Designing an antibody Fv against a bacterial DUF6883 domain-containing protein

The target is a bacterial DUF6883 domain-containing protein: MKLPNPDNTVVERDKLVSYLLNAAHPDNGGKARFFQGLGFQRDRWETLATALRKLAREAAVMQSLESPHGQKYVIVGEIESPSGRVAMVQTIWIVERGADMPRLVTAYPYEE

The starting Fv, numbered sequentially along each chain, with H: and L: distinguishing its heavy- and light-chain residues from the target's: VH: QVQLQQSDAELVKPGASVKISCKASGYTSNNFVIHWVKQKPEQGLEWIGYIIVVNGTAKYNEKFKGKATLTADKSSSTAYMQLNSLTSEDSAVYFCKMLPKGYWGQGTTLTVSS VL: DIVMTQSQKFMSTSLGNRVSVTCKASQNVVSSVAWFQQKPGQSPKTLIYSASKRHSGVPDRFTGSGSGTDFTLTINNVQSEDLAEYFCQQSMVRPRTFGGGTKLEIK

The two are predicted to dock like this:
Amino acid sequence: MKLPNPDNTVVERDKLVSYLLNAAHPDNGGKARFFQGLGFQRDRWETLATALRKLAREAAVMQSLESPHGQKYVIVGEIESPSGRVAMVQTIWIVERGADMPRLVTAYPYEE
Amino acid sequence: QVQLQQSDAELVKPGASVKISCKASGYTSNNFVIHWVKQKPEQGLEWIGYIIVVNGTAKYNEKFKGKATLTADKSSSTAYMQLNSLTSEDSAVYFCKMLPKGYWGQGTTLTVSS
Amino acid sequence: DIVMTQSQKFMSTSLGNRVSVTCKASQNVVSSVAWFQQKPGQSPKTLIYSASKRHSGVPDRFTGSGSGTDFTLTINNVQSEDLAEYFCQQSMVRPRTFGGGTKLEIK
Repeated sequence: MKLPNPDNTVVERDKLVSYLLNAAHPDNGGKARFFQGLGFQRDRWETLATALRKLAREAAVMQSLESPHGQKYVIVGEIESPSGRVAMVQTIWIVERGADMPRLVTAYPYEE
Repeated sequence: QVQLQQSDAELVKPGASVKISCKASGYTSNNFVIHWVKQKPEQGLEWIGYIIVVNGTAKYNEKFKGKATLTADKSSSTAYMQLNSLTSEDSAVYFCKMLPKGYWGQGTTLTVSS
Repeated sequence: DIVMTQSQKFMSTSLGNRVSVTCKASQNVVSSVAWFQQKPGQSPKTLIYSASKRHSGVPDRFTGSGSGTDFTLTINNVQSEDLAEYFCQQSMVRPRTFGGGTKLEIK
């Protein structure tokens, strides 16, 4: 099963700049240090967005879940960093009620 | 409780192939990843690759491309590793490990008699 | 590939002591390090993940620390059942790589 509308995913600038690449964010949980350790930079957030969209387009859905705000999808797979490092990540996407394009909710390392 | 059960020990001749199984039980879904690890006496642990059971996506350590082939049967929650063109260097204990939660199988001993 | 080095292959200690097993990564792995215990004749068991988080059911006397390239597994109040080999692993990038292992002996 693939993500619905996989060529039209949305990765919001603020999700990356204010959260996933912001080590100071209180709910970050180490995600920023992980992505920055791979070589992704806050001032070049589009590089991480491109890698996450590529993953969402190419990988199969691991799990789908209904939620009050829409259908959620878990995609696990690899991203390639600007330095050529290949890391396994878990990503969460949502198609909100009344929308047709998946939007990134979060991403983090796929570990134990 | 979650349990990974691997197939029995194998004794095989050089040049043969073997298929080792790893069956997950006690887990409520097929939303897991199986990693395979090789352990030779006195040589520690080597990571072989992983397979995402629900969709069959597999990735390998370059060292094991051509040696190992990972497959899965999601209906039985079983992962498989086939090892080809066996030599004495392939004699080892092979473990599967599930993510999430980090459960390990009991190991499968492969002996390649030369 | 990222090389994980456990510089001590063997360590000896006495019951009740504190021991530290070290692991050095050849490149920055942030906190993507796990520690495994393997008792003689058994499969490995996960002790620590994400450098410092204890796996379910692991006693409090096992602690992990470090980030970047230098990581430590500390065993406080060593017990007889802690006789095992201990391995680190980085999981940040493919291929995942293990340290060479440290065998703990108890006098």

All structures and effects on binding are computed rather than measured, so they may be mistaken.

What does L:V30D do in CDR-L1, where the valine rests against target R33? It is predicted to impair binding severely. The variant cannot be placed reliably on the target, so its contacts are unknown. Although an acid could pair with arginine, losing the valine's nonpolar surface may cost more.

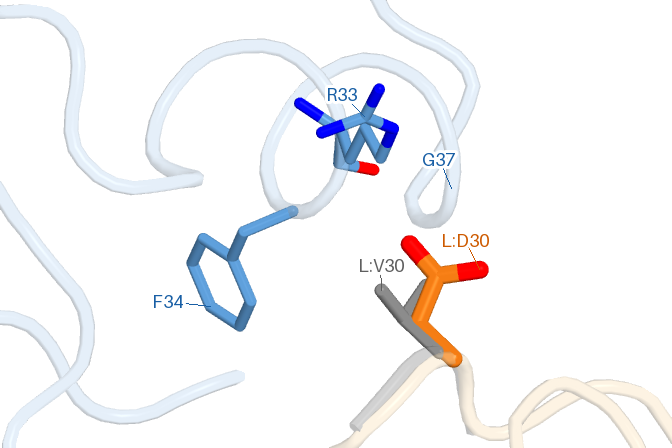
L:V30D near target R33, F34 and G37, overlaid on the earlier pose, with the old side chain gray, the new one orange and target residues blue. Throughout, dashed lines are the polar contacts of just the one model drawn; the description keeps to bonds found in a majority of the models.

How does the neighboring L:S31D fare, replacing a serine with no consistent target contact? Predicted affinity is about the same, and the starting design remains the baseline. The aspartate forms a salt bridge with target R33, which perhaps only repays the cost of drawing both charges away from water.

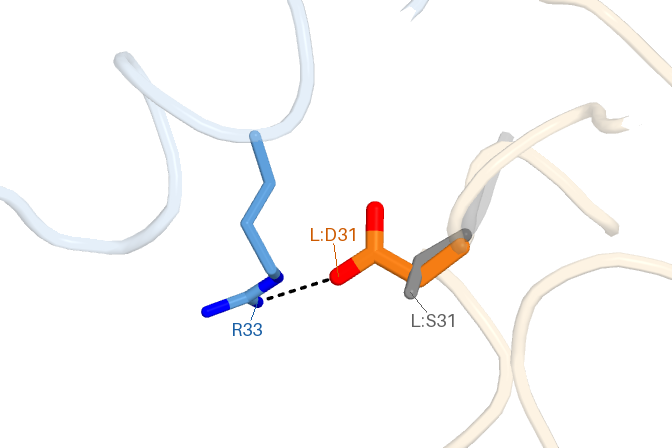
L:S31D beside target R33.

In CDR-H1, H:V33 lies against target M88 and Y110. What follows from H:V33R? Predicted affinity decreases sharply, and no dependable pose emerges. A long, charged side chain probably fits poorly against these largely nonpolar partners.

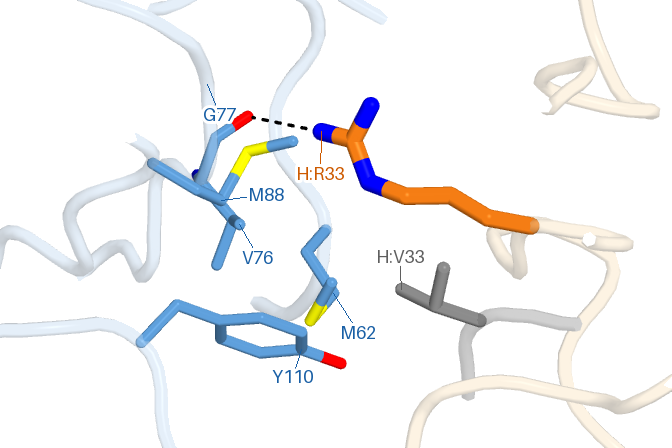
H:V33R among target M62, V76, G77, M88 and Y110.

What about H:L99K in CDR-H3, where the leucine contacts target Y110 and E112 and its backbone hydrogen-bonds to Y110? This replacement is predicted to impair binding greatly, leaving the pose uncertain. Lysine could in principle pair with E112, but hydrophobic contact with the Y110 ring seems to matter more.

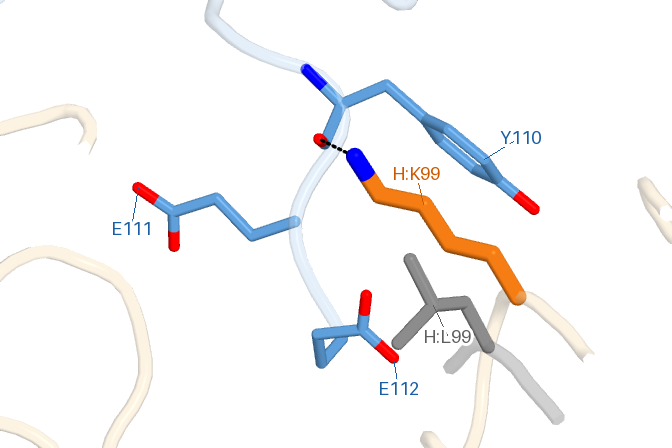
H:L99K with target Y110, E111 and E112.

What happens when H:N55S, H:L99I and L:S31D come together? In the baseline, H:N55 in CDR-H2 touches target A60, H:L99 meets Y110 and E112, and L:S31 has no regular partner. Predicted affinity increases, and all three replacements enter the baseline. The new serine only grazes A60, the isoleucine preserves the leucine's contacts, and the aspartate pairs with R33. Isoleucine may suit Y110 through its branched, nonpolar shape, but the credit cannot be assigned to one replacement, and L:S31D alone makes little difference.

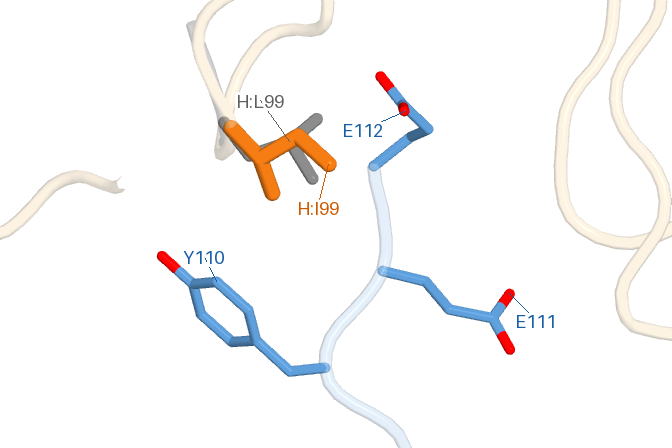
H:L99I with target Y110, E111 and E112.

How does the design respond to H:V33I, H:Y50W and L:V30Q? H:V33 contacts target M88 and Y110, H:Y50 in CDR-H2 lies against E78 and M88 and hydrogen-bonds to E78, and L:V30 touches R33. The combination is predicted to impair binding severely and is dropped.

H:I33 trades M88 for M62, H:W50 lacks the bond to E78, and L:Q30 hydrogen-bonds to the backbone of R33 and F34. Contacts shift elsewhere too, and H:K97 loses its salt bridge with target E112. The larger side chains may displace the binder, though this round cannot separate their effects.

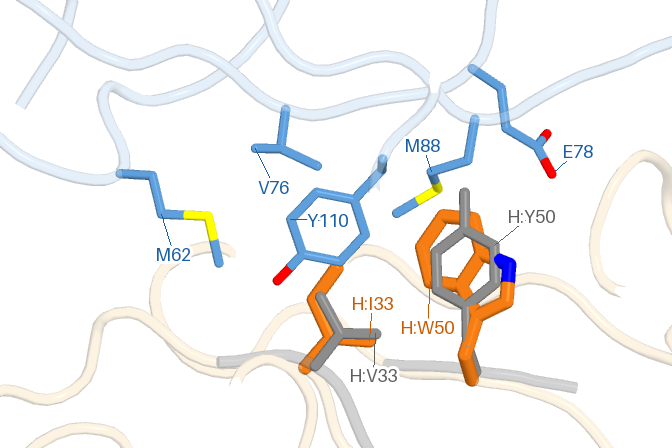
H:V33I and H:Y50W among target M62, V76, E78, M88 and Y110.

In CDR-L1, L:S32 now only brushes target F34. What does L:S32R bring? It is predicted to improve binding and joins the baseline. The arginine lies along F34 and P109 and forms a salt bridge with E111, while L:D31 loses its bridge to R33. A long nonpolar stem ending in a positive charge appears well matched to this partly hydrophobic, partly acidic patch.

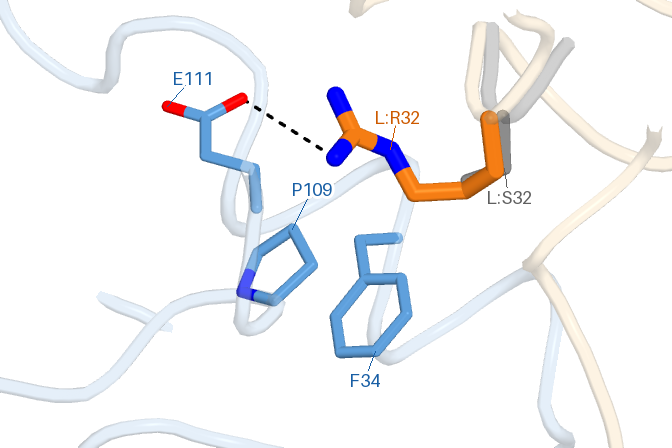
L:S32R with target F34, P109 and E111.

What comes of combining H:G102Q, L:V30Q and L:R94Y? H:G102 in CDR-H3 scarcely reaches target E112, and L:V30 contacts R33 and F34. L:R94 in CDR-L3 lies against E78, forms a salt bridge with it, and shares a backbone hydrogen bond with V86. Predicted affinity decreases steeply, so the baseline stands. With no trustworthy pose, contacts cannot explain the loss.

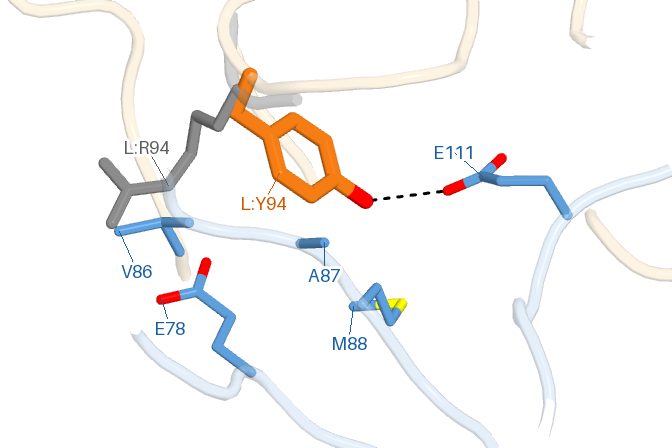
L:R94Y with target E78, V86, A87, M88 and E111.

And what does L:R94Y do alone, replacing that partner of target E78 and V86? It too is predicted to impair binding greatly. Tyrosine keeps the backbone bond and rests on V86, A87 and M88, but cannot form the salt bridge. H:K59 pairs with E78 instead, while H:V33 and H:I52 lose contact with M88. The likely cost is both the arginine's charge and disturbed packing around M88, which could also account for the previous round.

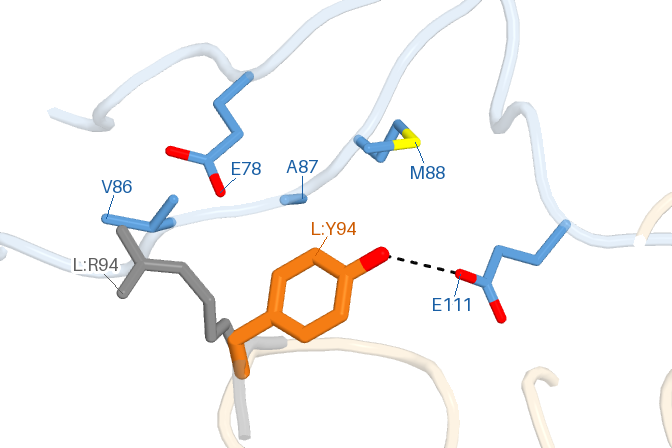
The single replacement L:R94Y with target E78, V86, A87, M88 and E111.

What is the effect of H:Y50M, given that the tyrosine touches target M88 and both touches and hydrogen-bonds to E78? Predicted affinity decreases markedly. Methionine retains only the M88 contact. Tryptophan also lacks the hydrogen bond in its earlier combination, which suggests that the tyrosine hydroxyl supplies something nonpolar bulk cannot.

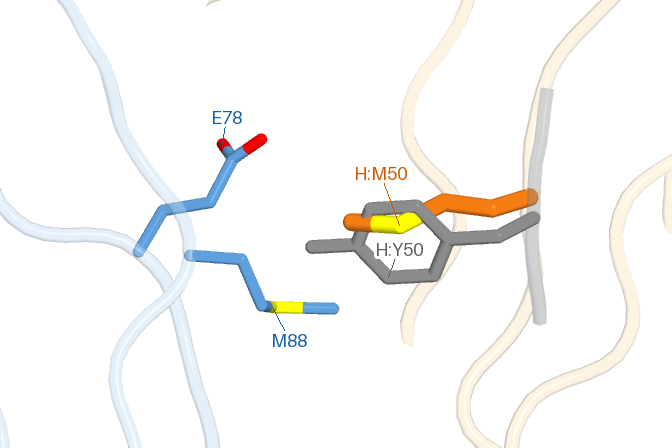
H:Y50M beside target E78 and M88.

H:V54 in CDR-H2 skims target V61 and M62. How does H:V54I compare? Predicted affinity is essentially unchanged, and valine stays. Isoleucine makes the same glancing contacts, so its extra carbon probably finds little surface to bury.

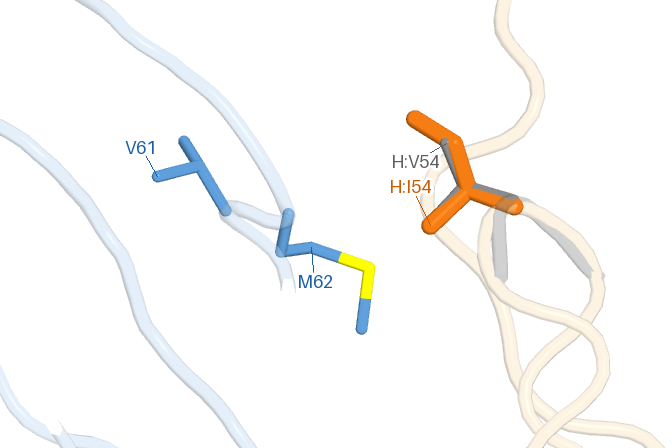
H:V54I beside target V61 and M62.

What do H:I52A, H:P100Q and L:V93L do together? H:I52 in CDR-H2 rests on target M88, H:P100 in CDR-H3 lightly touches Y110 and E112, and L:V93 in CDR-L3 meets R85. The set is predicted to impair binding severely and yields no reliable pose. Less cover for M88 or a looser loop without proline could contribute, but no replacement is tested alone.

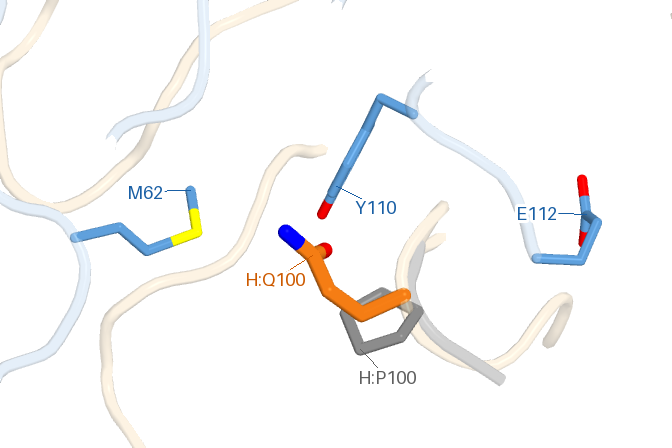
H:P100Q near target M62, Y110 and E112, overlaid on the earlier pose.

In CDR-L3, L:M92 sits against the helical target residues F34, G37 and L38. What does L:M92F change? Predicted affinity increases, and the replacement is carried into the baseline. Phenylalanine keeps the same partners, and L:V93 gains contact with V86. Glycine leaves an open spot on a helix, which a flat, rigid ring plausibly covers better than flexible methionine.

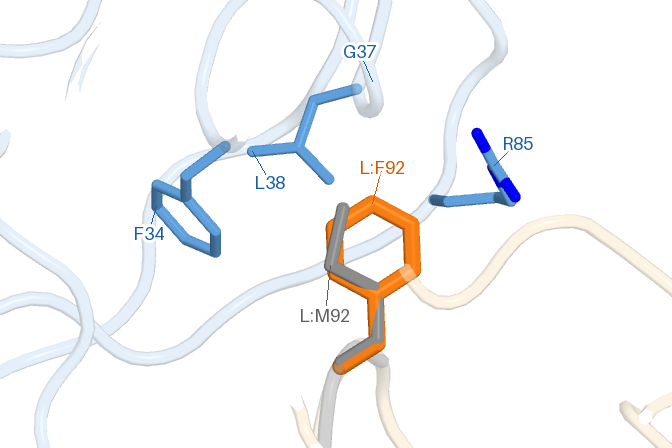
L:M92F among target F34, G37, L38 and R85.

How does H:N31R fare in CDR-H1, where the asparagine touches target M62? Predicted affinity holds roughly steady, and the replacement is not kept. Arginine reaches Q63 as well as M62, while L:Y49 gains contact with E111 and L:R96 forms a salt bridge with E112. The contacts do not explain why these additions bring no clear benefit.

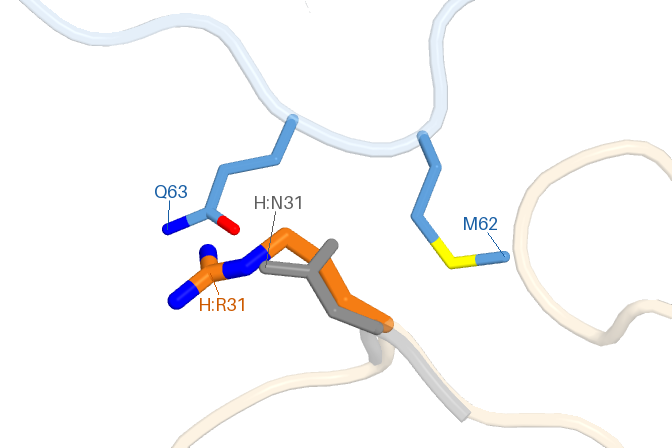
H:N31R beside target M62 and Q63.

What results from H:Y50L, L:F92Q and L:V93M? H:Y50 engages target E78 and M88, L:F92 covers F34, G37 and L38, and L:V93 contacts R85 and V86. Predicted affinity decreases sharply, and the baseline is retained.

H:L50 keeps only M88. L:Q92 gives up the helix packing, hydrogen-bonds to the backbones of G37 and V86, and touches R85, while L:M93 merely grazes G84 and V86. In addition, L:R94 loses its backbone bond to V86 and H:V33 loses M88. The new polar contacts apparently cannot offset these losses, though no single replacement can be blamed.

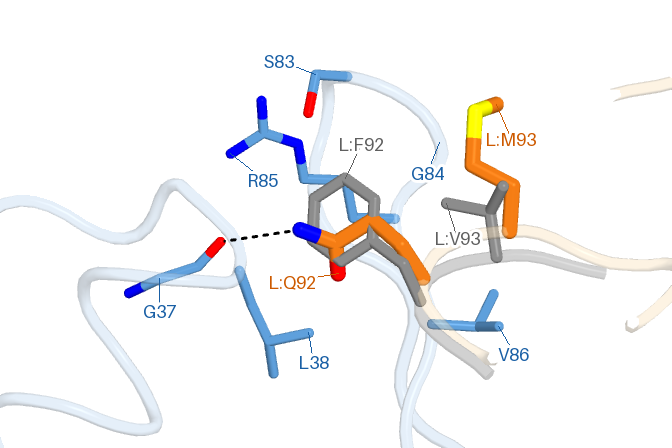
L:F92Q and L:V93M near target G37, L38 and S83 through V86, with the old binder overlaid on the new pose.

What does H:V33I do by itself, where valine meets target M88 and Y110? It is predicted to leave binding about the same, so valine remains. Isoleucine keeps both partners and adds M62. The site seems to tolerate a slightly larger nonpolar residue, which points to H:Y50W, L:V30Q or the combination as the source of the earlier loss.

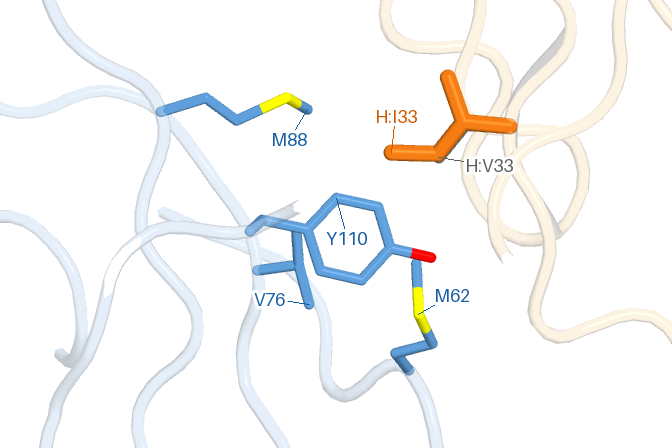
H:V33I among target M62, V76, M88 and Y110.

The best design carries H:N55S, H:L99I, L:S31D, L:S32R and L:M92F, with a confidently modelled interface and far higher predicted affinity than the start: VH: QVQLQQSDAELVKPGASVKISCKASGYTSNNFVIHWVKQKPEQGLEWIGYIIVVSGTAKYNEKFKGKATLTADKSSSTAYMQLNSLTSEDSAVYFCKMIPKGYWGQGTTLTVSS VL: DIVMTQSQKFMSTSLGNRVSVTCKASQNVVDRVAWFQQKPGQSPKTLIYSASKRHSGVPDRFTGSGSGTDFTLTINNVQSEDLAEYFCQQSFVRPRTFGGGTKLEIK

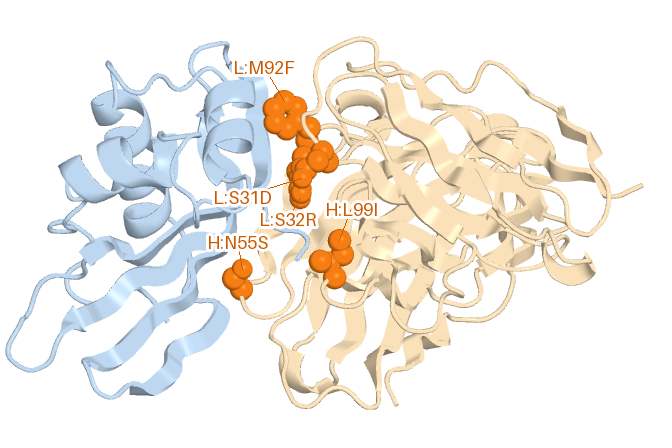
The final complex, with the target pale blue, the binder pale orange and side chains that differ from the start as orange spheres.

Against this target, the predictions favor nonpolar packing supported by a few specific polar contacts. The helical patch around F34 suits phenylalanine at L:92, with valine at L:30 and arginine at L:32. That arginine's contacts with F34 and P109 persist in the final model, although its salt bridge does not. Target M88 and Y110 suit branched hydrophobic residues at H:33, H:52 and H:99. Target E78 is best served by a tyrosine hydroxyl at H:50 and an arginine at L:94, whose backbone also bonds to V86.

The predictions argue against removing either of those E78 partners, or placing aspartate at L:30, arginine at H:33 or lysine at H:99. They also show little gain from single replacements at lightly engaged positions such as H:31, H:54 and L:31, even when a new salt bridge appears.